Client: The target is elongation factor 1-beta from a Candidatus Woesearchaeota archaeon.

Target sequence: MGKAYVIITLRIMPSSPEADLAHLQHHVDELVTKFAVKPGQFETKPFAFGLKALEVTFMMEESKGSTEPLEDDIKKIHDVENVEVTRIDRALG

Starting minibinder: SYYGIKVSEKEKEIIRELLKEGRELEKKGDYYAAVKRVYERAAELLPKDSPLFKRIKEIYERYGSDPDEGFQRLVYIALRRFLERLLQ

This is the structural model for those sequences.
Amino acid sequence: MGKAYVIITLRIMPSSPEADLAHLQHHVDELVTKFAVKPGQFETKPFAFGLKALEVTFMMEESKGSTEPLEDDIKKIHDVENVEVTRIDRALG
Amino acid sequence: SYYGIKVSEKEKEIIRELLKEGRELEKKGDYYAAVKRVYERAAELLPKDSPLFKRIKEIYERYGSDPDEGFQRLVYIALRRFLERLLQ
């Protein structure tokens, strides 16, 4: 029996349409890579007029307990208004 | 903000009650019950058509029946942080 893993998606909402999503993605990628079992996968989604959200999907051990520390670190990045968990799924082998 | 569900002052009072009841079960480490209690109280206190209730219901229907306590901890903490953000 292997360790239990979960797949998490975070939606990261910039504070303005002028936020530099490429630089934001780079910072988030560094944080996720240290937190998750491997680097995350990124997607940019339109959300409202002129606004885009950044989504990162990654795998973590269930025993890690929560994504709260990662969410808090991402929220400290300049131009981040909010971070939300939008997906929790079991990872099956 | 641009992104969130907008909540009235009455809904904020309800959110505080939901967080209080969830916290009581969280303190006991019973995350399955905490998620269920938040949903059940939301169903009692919020209109069926409110966006806040619909979001809580969606979370419960998708995740709340899983028997794994570690999984339910992840669900509960996500639900709690969602509710906390609406009070800010």

No binder here has been made or tested; all structures and outcomes are predictions.

How does the binder fare with Phe71Tyr and Phe82Lys?

Consultant: Predicted affinity rises, and this mutant becomes the incumbent. Both mutations lie in helix 4. Tyr71 still rests against target Ile88 and Arg90 and adds a hydrogen bond to the Ile88 backbone. Phe82 hardly reaches target Glu84, whereas lysine forms a salt bridge with it and hydrogen-bonds to the target's Val85 backbone. Either mutation could account for the gain.

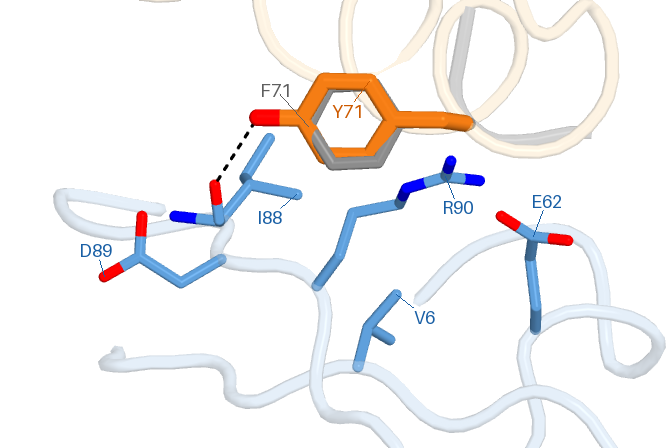
Phe71Tyr, with the old side chain gray, the new one orange, and target residues including Ile88 and Arg90 blue. Here and below, any dashes link polar atoms that lie close in one sampled model; a bond that most other predictions lack is treated as absent in the text.

Client: What about Asp68Glu with Tyr71Ser?

Consultant: The calculation strongly disfavors them, so the incumbent stays. Binder Asp68, in a loop, pairs with target Arg90, which the Tyr71 ring also touches. The mutant cannot be placed reliably on the target, so losing that ring is only a plausible cause.

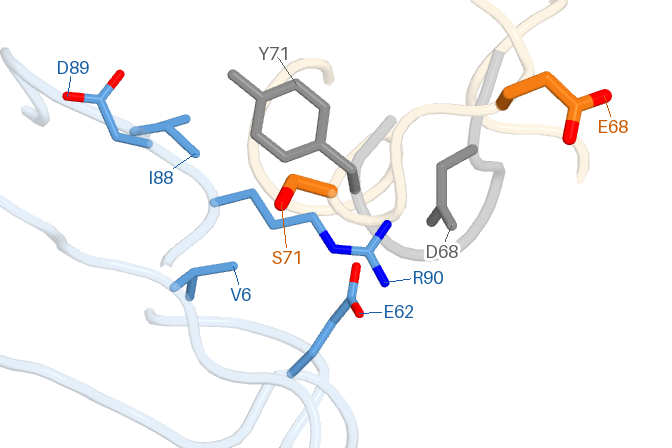
Tyr71Ser and Asp68Glu, with target Glu62, Ile88 and Arg90.

Client: And Tyr3Lys with Arg81Lys?

Consultant: This mutant is predicted to bind worse and is dropped. Loop residue Tyr3 lies against target Met13, Phe47 and Glu81, while lysine finds no lasting partner. In helix 4, Arg81 bridges to target Glu68, Glu71 and Asp72; the shorter lysine misses Asp72 and sits near the target's positive Lys75. Both losses may matter.

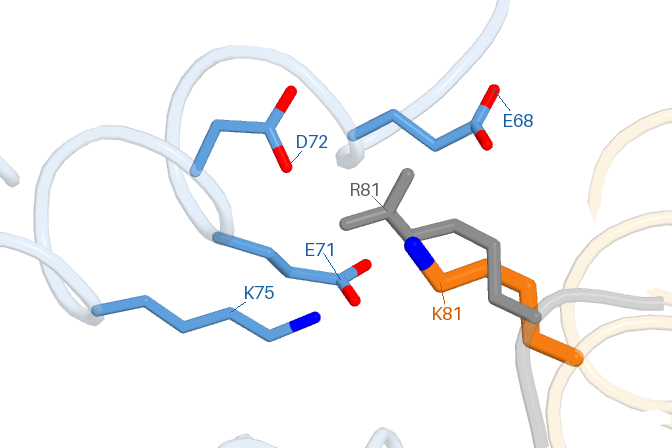
Arg81Lys, with target Glu68, Glu71, Asp72 and Lys75.

Client: What do Arg55Gln and Arg73Asn do?

Consultant: Predicted affinity falls, and neither is kept. In helix 4, Asn73 trades packing against target Gly65 for a hydrogen bond to its backbone. In helix 3, Gln55 gives up a salt bridge to target Glu84, and binder Lys82 loses its bond to target Val85. These losses may outweigh the new bond.

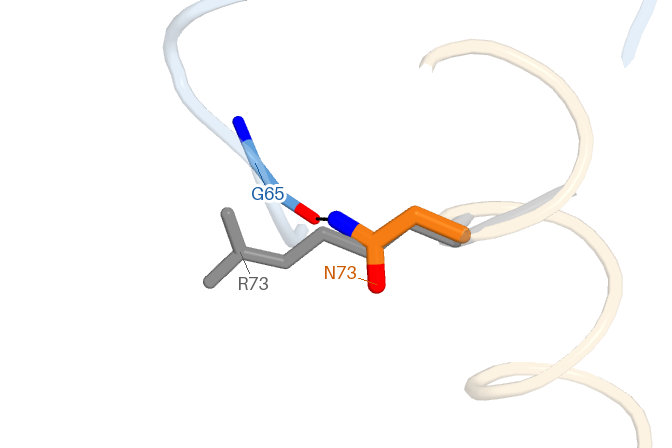
Arg73Asn, with target Gly65.

Client: How about Arg62Lys and Asp66Glu?

Consultant: Predicted binding is essentially unchanged, leaving the incumbent in place. Arg62 in helix 3 only grazes the target, so lysine has little to lose. Loop residue Glu66 preserves the salt bridge to target Arg90, although binder Asp68 loses its own.

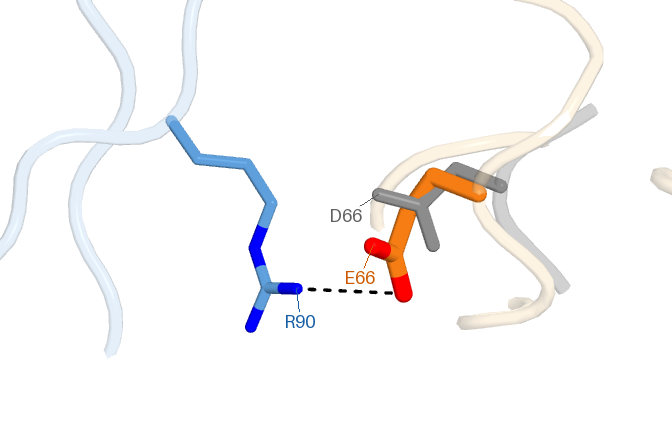
Asp66Glu, with target Arg90.

Client: What comes of Arg55Lys with Gly70Asp?

Consultant: The pair is computed to be about neutral and is not adopted. Lys55 scarcely reaches target Glu84. Asp70 in helix 4 gains contact with target Glu62 but brings like charges together, and binder Tyr71 loses its backbone hydrogen bond there. The contacts do not explain why this costs so little.

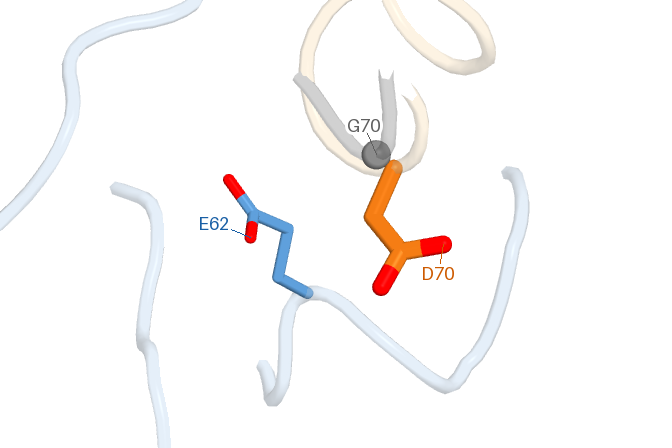
Gly70Asp, with target Glu62.

Client: And Tyr71Phe with Ile77Val?

Consultant: Predicted affinity holds about level, so the incumbent stands. Phe71 loses the hydrogen bond to target Ile88 but keeps the ring packing, suggesting that the hydroxyl is dispensable. The smaller Val77, in helix 4, retains target Ser66 and lets go of Glu68.

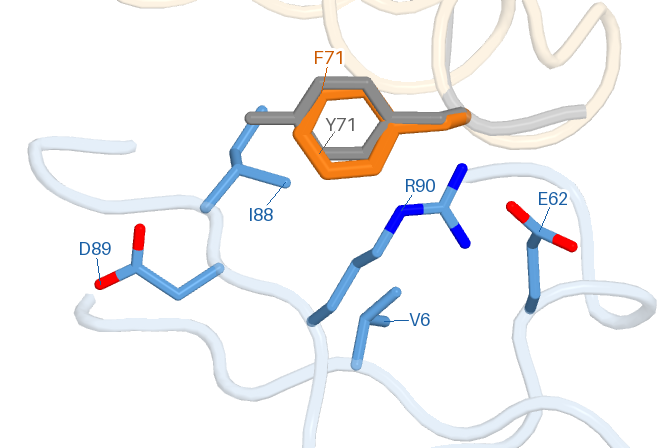
Tyr71Phe, with target Glu62, Ile88 and Arg90.

Client: What happens with Arg73Lys and Leu74Ile?

Consultant: The calculation favors this mutant, making it the incumbent. Lys73 touches target Gly65 as arginine does. Its helix neighbor Ile74 keeps target Val6, Glu62 and Gly65, and exchanges Ser66 for Met60 and Ile88. Isoleucine's branching may fit this hydrophobic patch better, though its effect is not isolated.

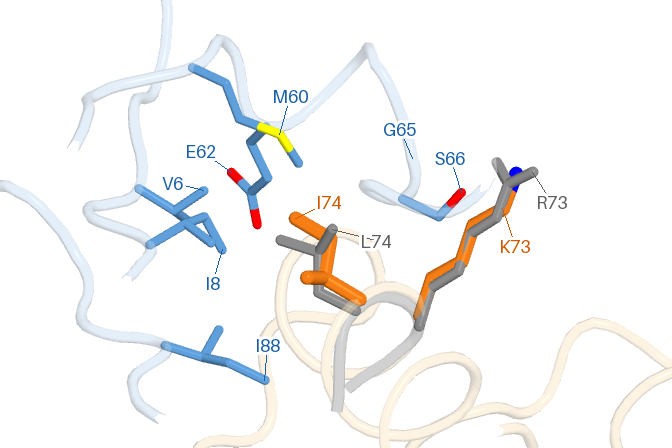
Leu74Ile and Arg73Lys, with target Val6, Met60, Gly65 and Ile88.

Client: How do Tyr3Glu and Tyr71Arg fare?

Consultant: Predicted affinity falls steeply, and both tyrosines stay. Glu3 abandons the target patch around Met13 and Phe47. Arg71 gains a salt bridge to target Glu62, but leaves Ile88 and puts positive charge beside Arg90. Binder Asp66 and Asp68 also lose their bridges to that arginine, probably adding to the cost.

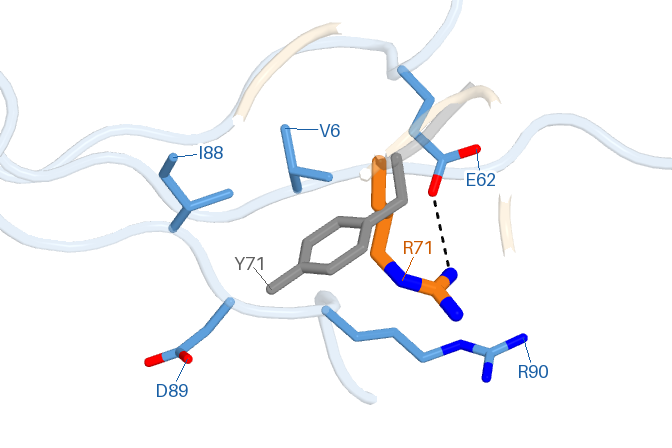
Tyr71Arg, with target Glu62, Ile88 and Arg90.

Client: What about Asp66Tyr and Lys73Glu?

Consultant: They are computed to be highly unfavorable and are discarded. Tyr66 touches target Arg90 but cannot form aspartate's salt bridge. Glu73 still meets target Gly65, yet its negative charge may suit this acidic face poorly.

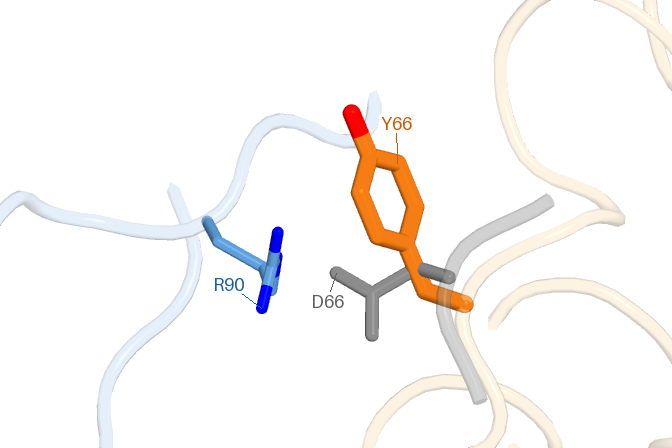
Asp66Tyr, with target Arg90.

Client: And Tyr71Gln with Ile74Phe?

Consultant: This mutant is predicted to bind much worse, so the incumbent remains. Gln71 keeps the hydrogen bond to target Ile88 without packing against it, again hinting that the ring matters. Phe74 additionally reaches target Ile8 and Ser66, but may be too bulky for the site.

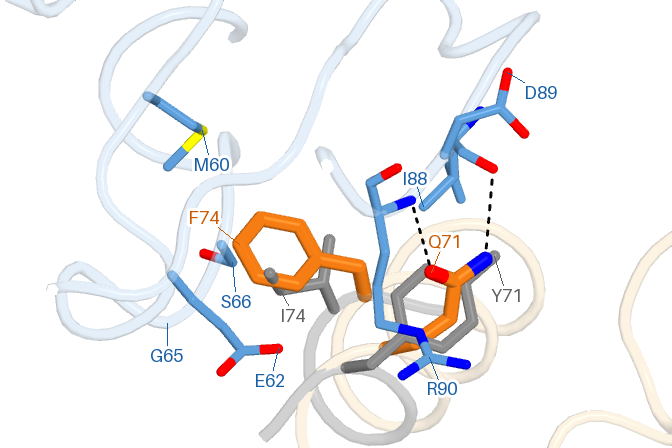
Ile74Phe and Tyr71Gln, with target Met60, Ser66, Ile88 and Arg90.

Client: What do Arg62Asn and Tyr63Glu give?

Consultant: The calculation disfavors them, and neither carries forward. Asn62 sheds only marginal contacts. Also in helix 3, Glu63 keeps tyrosine's packing and hydrogen bond with target Ile88 but loses Arg87. That loss may contribute, as may the broken salt bridge between binder Arg80 and target Glu68.

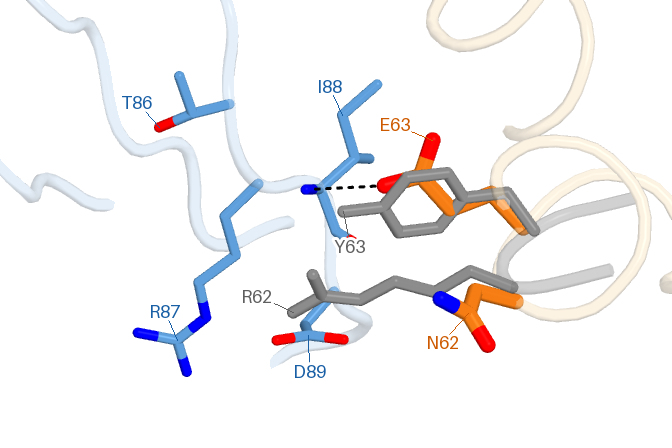
Tyr63Glu and Arg62Asn, with target Thr86, Arg87, Ile88 and Asp89.

Client: How about Tyr2Trp with Ile77Arg?

Consultant: The mutant is predicted to bind better and takes over as incumbent. Loop residue Tyr2 leans on target Leu51, whereas Trp2 makes a backbone hydrogen bond to Glu84. Binder Ser1 also bonds to that glutamate, while Arg55 loses it and Tyr3 leaves target Phe47. Arg77 stays against target Ser66 and adds a hydrogen bond to the Gly65 backbone. The gain could come from the rearranged loop, the arginine or both.

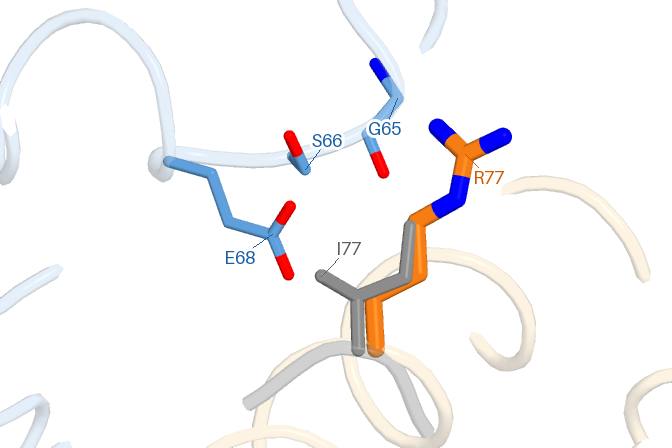
Ile77Arg, with target Gly65, Ser66 and Glu68.

Client: What happens with Ile74Phe and Arg85Val?

Consultant: Predicted affinity falls, and the pair is set aside. Phe74 again adds target Ile8 and Ser66 with no evident benefit. In helix 4, Arg85 bridges to target Glu71 and hydrogen-bonds to the Val83 backbone; short, nonpolar valine does neither. Either mutation could be responsible.

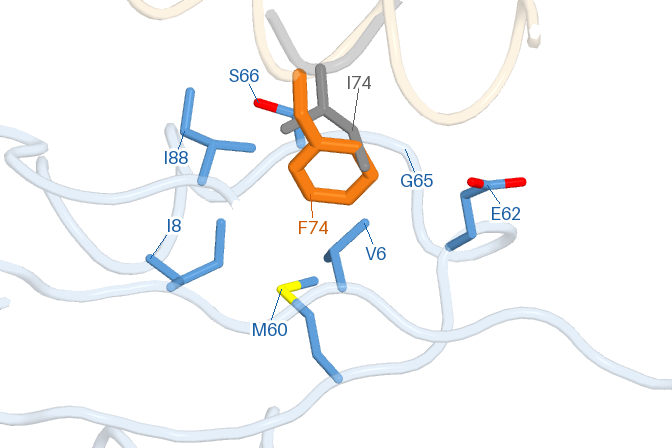
Ile74Phe, with target Val6, Ile8, Met60 and Ser66.

Client: And Ala78Leu with Arg81Ala?

Consultant: These are strongly disfavored by the calculation and are not kept. Leu78 in helix 4 gains contact with target Val85, but Ala81 forfeits the salt bridges to target Glu71 and Asp72. Lost charge pairing is a likely cause, though crowding by leucine is possible too.

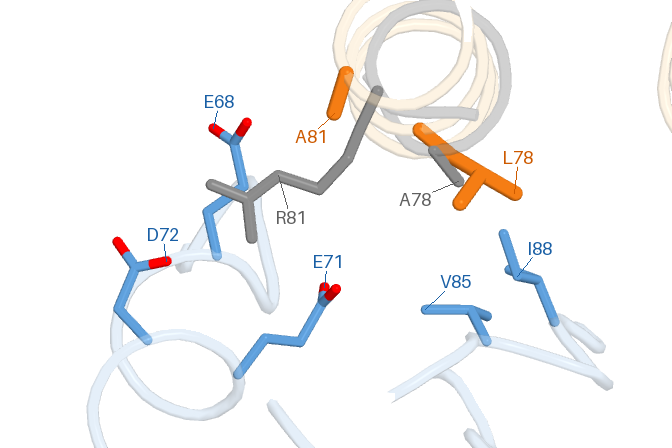
Arg81Ala and Ala78Leu, with target Glu68, Glu71, Asp72 and Val85.

Client: What about Arg62Thr with Ile74Asn?

Consultant: Predicted affinity falls sharply, so the incumbent holds. Thr62 loses just a glancing touch on target Thr86. Asn74 hydrogen-bonds to the target backbone at Glu62 and Ser66 but leaves Val6 and Met60, suggesting that polar bonds cannot replace hydrophobic packing here.

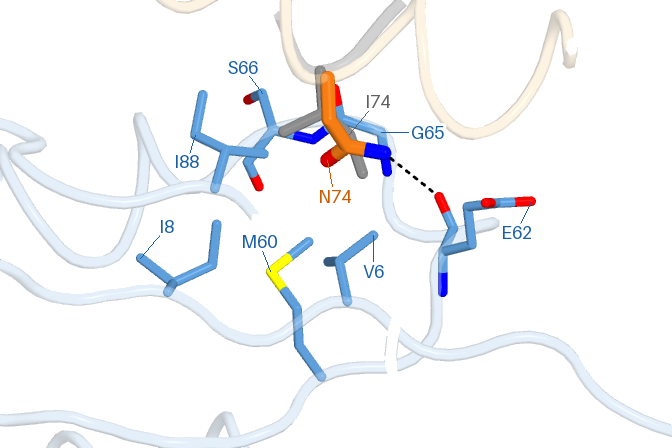
Ile74Asn, with target Val6, Met60, Glu62 and Ser66.

Client: Which design comes out best overall?

Consultant: The one carrying Tyr2Trp, Phe71Tyr, Arg73Lys, Leu74Ile, Ile77Arg and Phe82Lys. It is predicted to bind far better than the start, with a confidently modelled interface.

Final sequence: SWYGIKVSEKEKEIIRELLKEGRELEKKGDYYAAVKRVYERAAELLPKDSPLFKRIKEIYERYGSDPDEGYQKIVYRALRRKLERLLQ

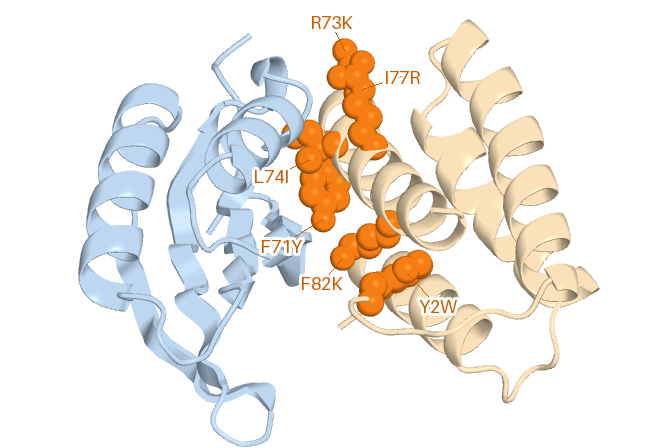
The final complex, with the target pale blue, the binder pale orange, and side chains that differ from the start as orange spheres.

Client: So what does this target want from a binder?

Consultant: The mutations come in pairs, so individual preferences are inferred. The predictions favor an aromatic ring at binder position 71 against target Ile88 and Arg90, and isoleucine at 74 against target Val6 and Met60. They also favor keeping binder Tyr3 and Tyr63 for packing.

Around that core, they favor complementary charge: an acid at binder position 66 for target Arg90, and arginines at 81 and 85 for the target's acidic helix. Binder Trp2, Arg77 and Lys82 add hydrogen bonds involving backbone atoms.

In the binder, the predictions argue against replacing the rings at 3, 63 or 71 with polar side chains, putting phenylalanine or asparagine at 74, placing an acid at 73, or removing the charges at 66, 81 and 85.